# Reading a Nanobody Interface: Changes Against a Cupin-Domain Protein

The target is a cupin domain-containing protein from Hyphomicrobiales: MTGASQTVITRAEERPREAWDDPAKGSVAWHTLFSADITPTDSLSAGIAILPPGGTNPPHRHAEAELYFILEGNGVLTVDGLESPVGKGAAIFIPGQAWHSLRNEGDAELRLFYVFPTGRFSDVIYEFSD

The starting binder is a nanobody: QVQLQESGGGLVQAGSSLRLACAATGSTRNIRNMGWYRQAPGKQRGMVAIISRSGRTKYADSVKGRFTISRDNAKNTVYLQMNSLKPEDTATYYCHAQYLEISPEYHRMKDYWGQGTQVTVSS

Structure prediction before any mutation:
């Protein structure tokens, strides 16, 4: 495909599980659903992120704003130092450049749908704090 | 699987320019972001500049407008043009590459680091 976008219908089970190798980047895993890196799509990238019990997506930021929709489980979202409990059905807008983290303090899996307003996930440059 | 070799460091006067280069060898097909980090004695390693495979860039605030990162994907080489150097820029500069390790069941984003090249800026 040479740049023309198409309808794509997919599910997490059809995508490889991805993770950071460095444990300092947490225990979050994800499945990329849409990204110009792998699908004939543009404008948006999106996927399913998973935090195991006790798992974390540690403090990080990127230029892009991000949406989360919580599919399953409960967690604690931190955005620029402000903690908010979140659970199934919560829709979350995270401003661009905001430091944010998510932790699963429960004993069940936390699953969420995430969206970036850029067509290629590999263009999202992550900055992690110490 | 990936080896990074930095070059171009040295001792220069404040206000001078240097250009660093980092060549990647080995399994280079799955390299994603590349970049430069620096570490001064007694400090933590910090990001200087990152460039994505498609050319999108990010810079530390302290170097914006003075440093330019660029990338030649055909040569698997990343460059850092450092202009208007200040004594505060003195550090060991490390090349970094983010690598997507692919397996049948999962993928992992791995980090590879060069050995570092010294940049010393005298006043």
């Amino acid at each position: 495909m040479t740049g023309a976008s198409q309808t794509v219908i997919t599910r997490a089970e059809e995508r490889p599980r991805e993770a950071w190798d460095d444990p300092a980047k947490g225990s979050v895993a994800w499945h990329t659903l849409f990204s110009a890196d792998i699908t004939p799509t543009d404008s948006l990238s999106a996927g399913i992120a998973i935090l195991p019990p006790g798992g974390t997506n540690p403090p990080h930021r990127h230029a892009e704003a991000e949406l989360y929709f919580i599919l399953e489980g409960n967690g604690v979202l931190t955005v620029d130092g402000l903690e908010s409990p979140v659970g199934k059905g919560a829709a979350i807008f995270i401003p661009g450049q905001a430091w944010h983290s998510l932790r699963n303090e429960g004993d069940a899996e936390l699953r969420l749908f995430y969206v970036f307003p850029t067509g290629r996930f590999s263009d999202v440059i992550y900055e992690f704090s110490d | 699987q990936v080896q990074l070799q930095e070059s171009g460091g040295g001792l220069v006067q404040a206000g001078s320019s240097l250009r660093l280069a980092c060549a990647a060898t080995g399994s280079t097909r799955n390299i994603r972001n590349m970049g430069w980090y620096r570490q001064a004695p007694g400090k933590q390693r910090g990001m200087v500049a990152i460039i994505s495979r498609s050319g999108r860039t990010k810079y530390a605030d302290s170097v914006k407008g003075r440093f330019t990162i660029s990338r030649d994907n055909a040569k698997n080489t990343v460059y850092l043009q450092m202009n208007s150097l200040k004594p505060e820029d003195t550090a060991t500069y490390y090349c970094h590459a983010q690598y997507l390790e692919i397996s049948p069941e999962y993928h992992r984003m791995k980090d590879y680091w060069g050995q570092g090249t010294q940049v010393t800026v005298s006043s």

Every structure and every binding outcome below was computed, not measured in a laboratory. Residues are numbered sequentially along each chain as shown, not by an antibody scheme.

The site on the target was a mixed surface. A short strand, E18 to W20, ran between loop residues P16 and R17 on one side and D21, D22 and K25 on the other. Nearby lay a second patch with E64, S122, D123, I125 and E127. Acids were plentiful, bases were few (R17 and K25), and P16, W20 and I125 offered nonpolar surface.

In the starting model, the binder's CDR3 lay along the strand. The backbones of H107 and M109 hydrogen-bonded to the target there, while D111 paired with K25. CDR2 covered the second patch: S52 and S54 hydrogen-bonded to D123, R56 paired with E64, and K58 paired with E127. In CDR1, R32 rested on S122. Each mutant below was compared with the baseline, the best design up to that point.

## 1. S52R and H107Y

The S52R and H107Y changes, made together, were predicted to hurt binding, so the baseline stayed as it was. S52 in CDR2 had hydrogen-bonded to the target's D123, and H107 in CDR3 had rested on P16. Neither new side chain had a dependable placement in the model. Both are much larger than the originals, so crowding may have contributed, but the pair cannot be separated.

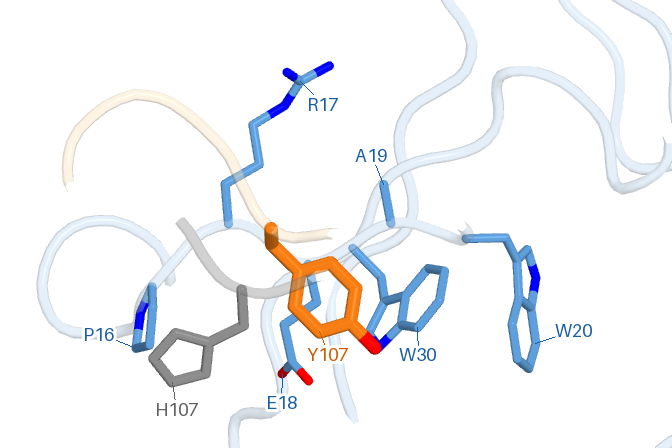
Close-up of H107Y laid onto the earlier design's pose, with the old side chain gray, the new one orange and target residues, including P16, R17 and A19, blue. The close-ups each come from a single predicted structure, whose polar contacts are dashed; a bond that most other predictions lack is treated as absent in the text.

## 2. T57V and K58R

T57V with K58R: predicted binding improved over the baseline, and both changes were carried forward. Residue 57 in CDR2 grazed the target's I125 before and after. K58 had paired with E127 but sat near the like-charged R61 of the target; R58 kept only its packing against I125. Relief from that repulsion may have helped, though the lost salt bridge argues the other way.

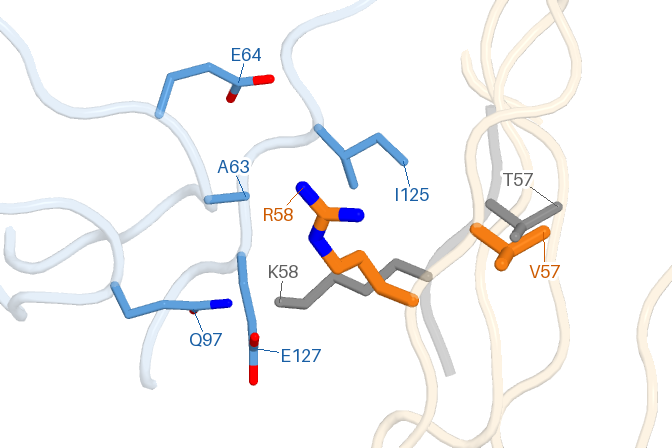
Close-up of K58R and T57V, with target residues including E64, I125 and E127.

## 3. R108I and D111E

Scoring R108I with D111E suggested far poorer binding to the target, and the baseline was kept. In CDR3, R108 had lightly touched A19, W20 and D21, while D111 paired with K25 despite the nearby D22. The model gave no trustworthy position for either replacement. Isoleucine cannot offer a positive charge to D21, whereas glutamate keeps the charge of aspartate, so the loss at 108 is the likelier suspect. This mutant alone could not prove it.

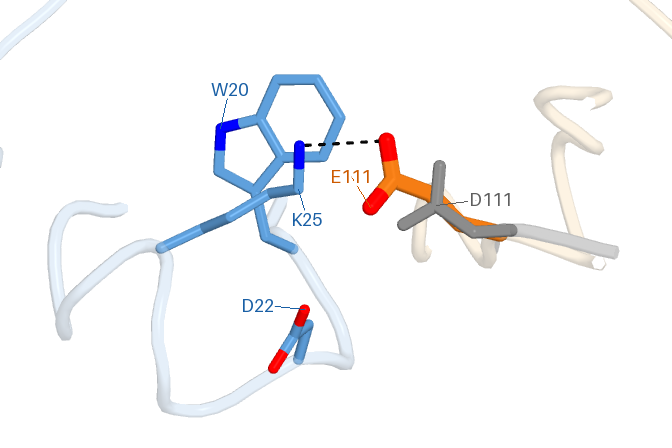
Close-up of D111E, with target residues W20, D22 and K25.

## 4. R56K

The verdict on R56K was essentially unchanged predicted binding, and the baseline kept its arginine. R56 in CDR2 had paired with the target's E64 and lain against D123. K56 kept the contact with D123 but lost the salt bridge in the model. Lysine is also positively charged, which probably still suited this acidic patch.

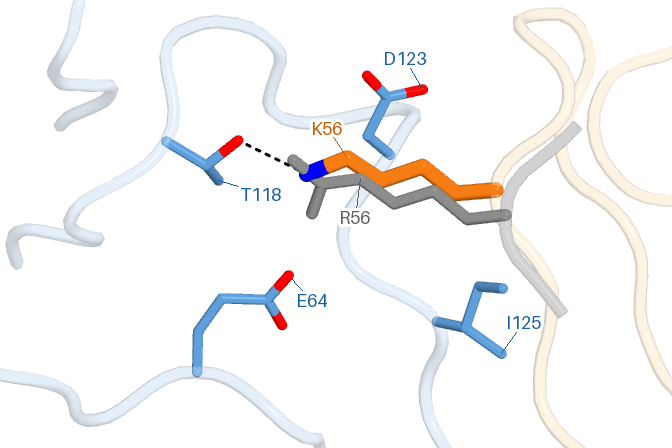
Close-up of R56K, with target residues E64, T118, D123 and I125.

## 5. R56F

Should the binder carry R56F, its affinity for the target is predicted to fall sharply; the baseline was retained. The same arginine, with its contacts to E64 and D123, was replaced by an aromatic ring, and the modelled interface was no longer reliable. Phenylalanine has no charge to set against those acids. Since this was a single change, the predicted loss belongs to it.

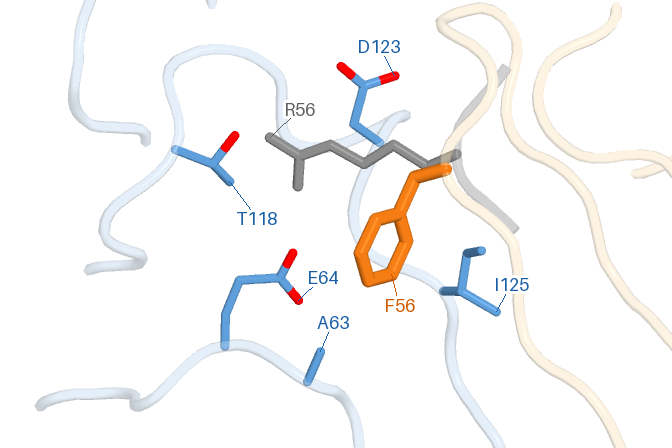
Close-up of R56F, with target residues including E64, D123 and I125.

## 6. Y106V and D111E

The Y106V and D111E changes were together predicted to be about neutral for binding, so neither was adopted. In CDR3, Y106 had packed against the target's R17; V106 did so too and also reached E18. E111 kept the salt bridge with K25, along with the unfavorable closeness to D22. The retained negative charge plausibly explains why E111 was tolerated here.

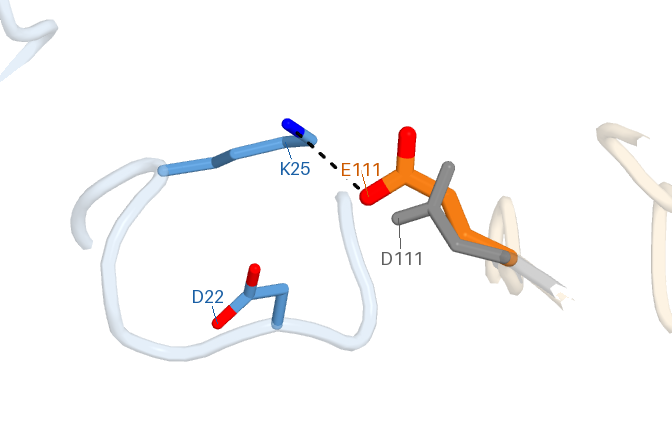
Close-up of D111E, with target residues D22 and K25.

## 7. D111S

D111S: predicted binding deteriorated greatly versus the baseline, which kept D111. The aspartate had paired with K25 of the target, and with serine in its place the model lost confidence in the interface. Serine is polar but uncharged, so it cannot replace that salt bridge. Here the change stood alone, which makes the inference firmer.

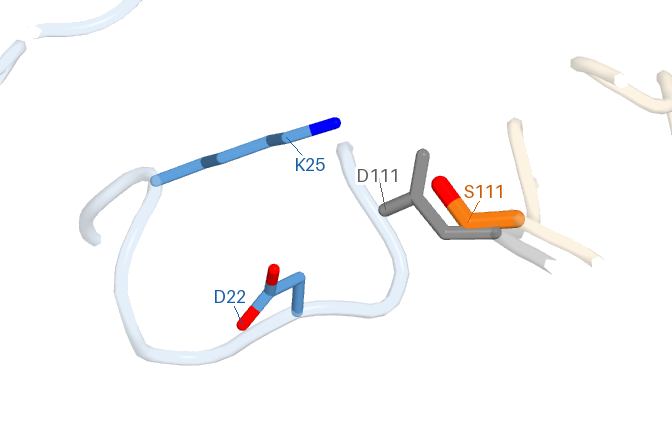
Close-up of D111S, with target residues D22 and K25.

## 8. R58N and H107I

Scoring R58N with H107I suggested better binding to the target, and both changes joined the baseline. N58 in CDR2 still rested on I125. I107 in CDR3 kept the contacts of H107: packing on P16 and E18, and backbone hydrogen bonds with R17 and A19. The binder's M109 also gained contact with the target's W30. The nonpolar isoleucine may suit P16, but the gain cannot be assigned to either change.

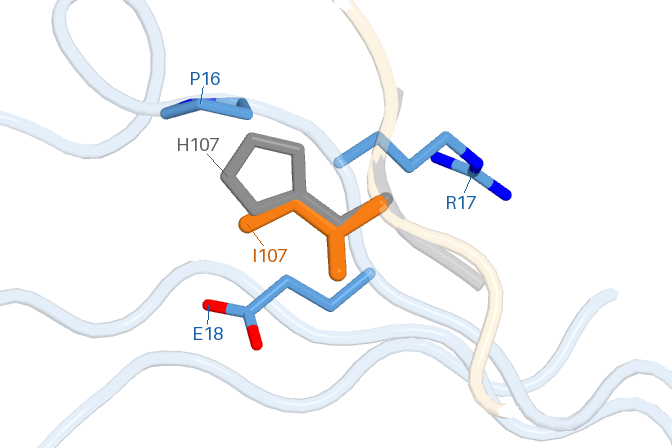
Close-up of H107I, with target residues P16, R17 and E18.

## 9. S54L and V57H

The verdict on S54L with V57H was greatly reduced predicted binding, and the baseline stood. S54 in CDR2 had hydrogen-bonded to the target's D123, while V57 only brushed I125. Neither new side chain was placed with confidence. Leucine's side chain cannot hydrogen-bond to D123, a plausible source of trouble, though histidine at 57 may have added to it.

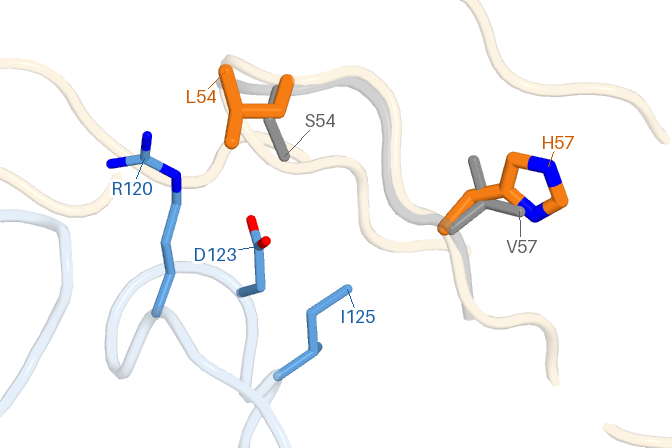
Close-up of S54L and V57H laid onto the earlier design's pose, with target residues R120, D123 and I125.

## 10. E105R, R108G and K110R

Should the binder carry E105R, R108G and K110R, its affinity for the target is predicted to fall steeply; none was kept. All three sit in CDR3. The backbone of E105 had bonded to R17, R108 had lain near A19 and D21, and K110 had rested on D21. The modelled interface became unreliable. E105R put positive charge near R17, and R108G removed it near D21; either could have hurt.

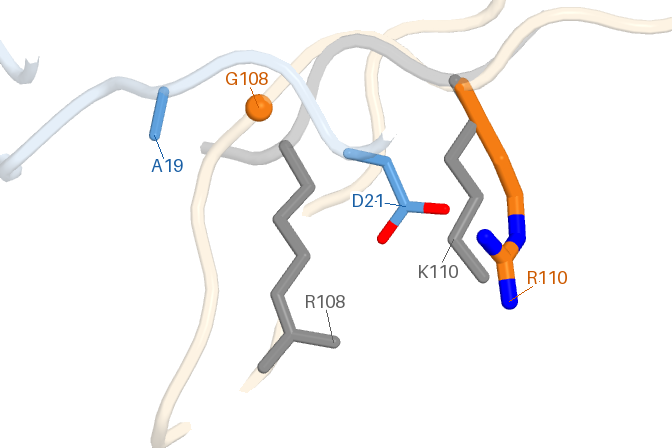
Close-up of R108G and K110R laid onto the earlier design's pose, with target residues A19 and D21.

## 11. S52Y and R108Y

The S52Y and R108Y changes were together predicted to hurt binding badly, leaving the baseline in place. S52 had lightly touched S122, D123 and I125, and R108 had lain near A19 and D21. Neither tyrosine found a well-defined position. Tyrosine is bulky at 52 and uncharged at 108, so both changes are suspects.

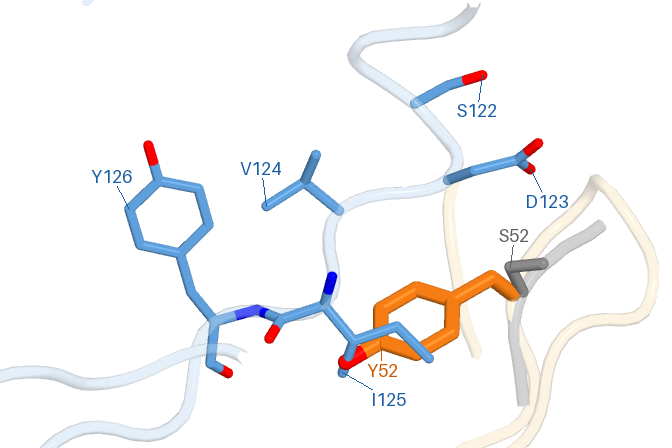
Close-up of S52Y laid onto the earlier design's pose, with target residues including S122, D123 and I125.

## 12. S54N and I107L

S54N with I107L: predicted binding deteriorated greatly versus the baseline, and both were dropped. S54 had hydrogen-bonded to D123; I107 had packed on P16 and E18, with its backbone bonded to R17 and A19. Both replacements look mild, since asparagine is still polar and leucine still nonpolar. The earlier contacts do not explain so large a predicted loss.

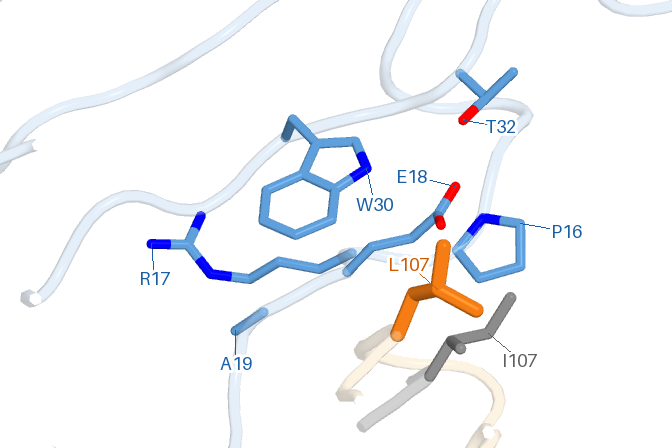
Close-up of I107L laid onto the earlier design's pose, with target residues including P16, R17 and A19.

## 13. Y106E

Scoring Y106E suggested better binding to the target, and E106 entered the baseline. Y106 had only packed against R17, whereas E106 kept that contact and added a salt bridge. Opposite charges offer a simple reason. The binder's R108 also gained a salt bridge with D21 and a side-chain hydrogen bond to the backbone of W20, although it now sat near the like-charged R17.

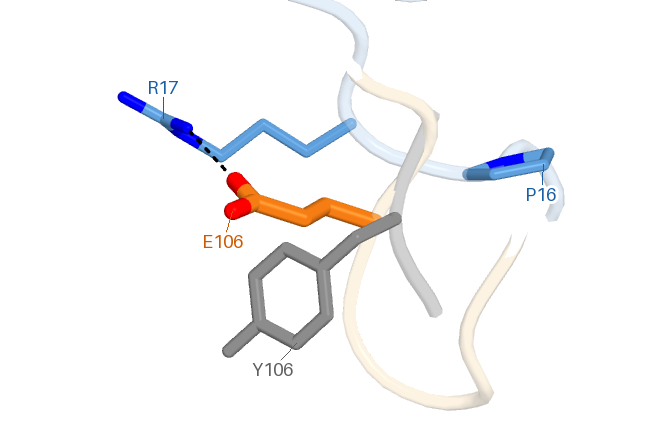
Close-up of Y106E, with target residues P16 and R17.

## 14. V57H, I107L and R108N

The verdict on V57H, I107L and R108N was greatly reduced predicted binding, so the baseline did not move. V57 had barely met I125, I107 had covered P16 and E18, and R108 had paired with D21. None of the replacements was confidently placed. Asparagine cannot form that salt bridge, but with three changes at once the blame stays shared.

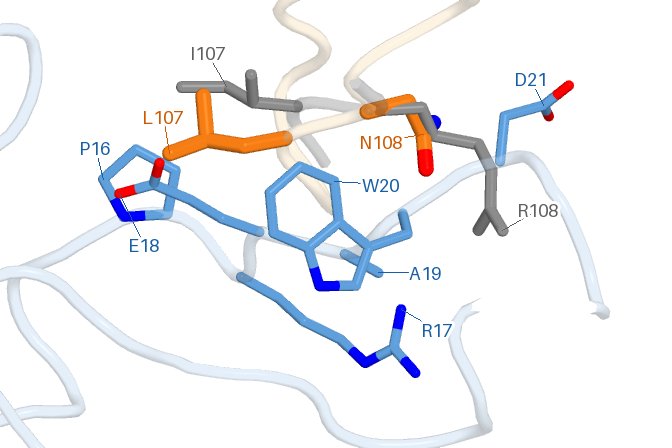
Close-up of I107L and R108N laid onto the earlier design's pose, with target residues including P16, W20 and D21.

## 15. R108Q

Should the binder carry R108Q, its affinity for the target is predicted to drop sharply; R108 was kept. The arginine had paired with D21 and hydrogen-bonded to the backbone of W20. Glutamine is polar and fairly long but has no charge, and the model did not hold a reliable interface. As a lone change, it points to the positive charge at 108 as important.

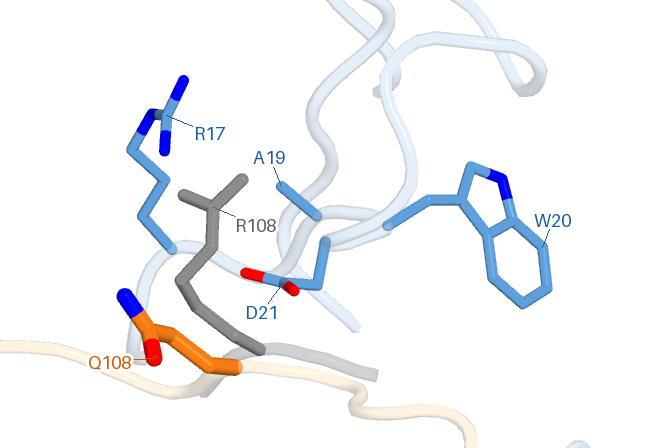
Close-up of R108Q laid onto the earlier design's pose, with target residues R17, A19, W20 and D21.

## 16. S52T

The S52T change was predicted to help binding, and it was carried forward. S52 had rested on the target's I125, and T52 did the same. Threonine keeps serine's hydroxyl and adds a methyl group, which may favor the nonpolar I125, although the listed contacts were unchanged.

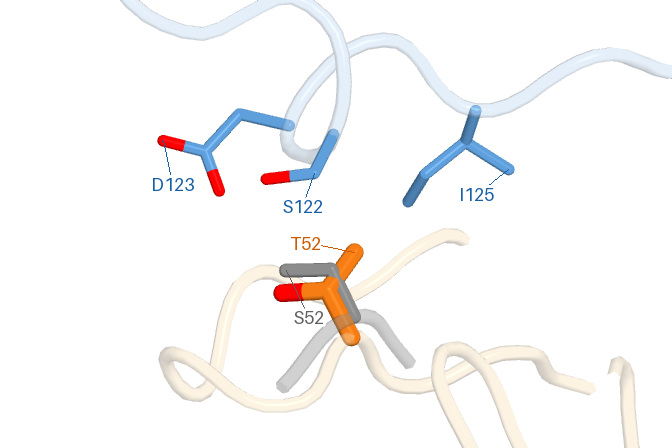
Close-up of S52T, with target residues S122, D123 and I125.

## 17. N33S, V57T and I107H

N33S with V57T and I107H: predicted binding improved over the baseline, and all three changes were adopted. S33 in CDR1 lost a faint touch on S122, T57 still grazed I125, and H107 repeated the contacts of I107. Elsewhere in the binder, T52 gained a hydrogen bond to D123, E106 reached A19, and R108 was no longer close to R17. These shifts may have helped, but no single change can be credited.

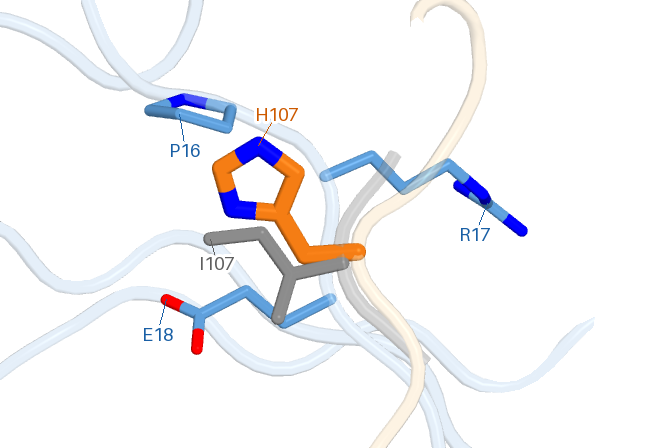
Close-up of I107H, with target residues P16, R17 and E18.

## The best design and what this target wants

The mutant with N33S, V57T and I107H was the overall best, with a large predicted improvement over the start. Its sequence differs from the starting one by N33S, S52T, K58N and Y106E: QVQLQESGGGLVQAGSSLRLACAATGSTRNIRSMGWYRQAPGKQRGMVAIITRSGRTNYADSVKGRFTISRDNAKNTVYLQMNSLKPEDTATYYCHAQYLEISPEEHRMKDYWGQGTQVTVSS

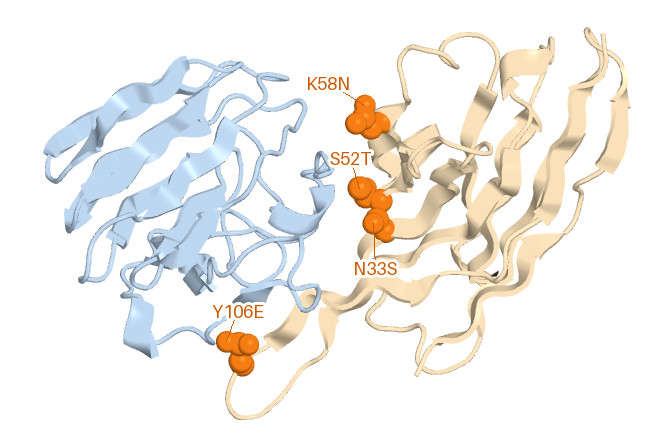
The whole final complex, with the target pale blue, the binder pale orange and the side chains that differ from the start shown as orange spheres.

The predictions favor a binder that matches charge to charge. Position 108 should be arginine, facing D21: glutamine alone was predicted to be far worse, and every other replacement there came in a failing combination. Position 111 needs a negative charge for K25; serine failed alone, while glutamate was tolerated in one pair but not another. Position 56 wants a positive charge near E64 and D123, with lysine about equal to arginine and phenylalanine much worse. At 106, glutamate suits R17 better than tyrosine.

In CDR2, the predictions favor small, hydroxyl-bearing side chains near D123: threonine at 52 and serine at 54. Larger residues at 52, and leucine or asparagine at 54, appeared only in losing combinations, so that advice is less certain. Asparagine at 58 was part of an improvement, but its own effect was never isolated.

Position 107 lies against P16 and E18 while its backbone bonds to the strand. Histidine and isoleucine both appeared in improved designs, while tyrosine and leucine appeared only in poorer ones, again always with other changes. What to avoid, above all, is removing the charges at 56, 108 and 111.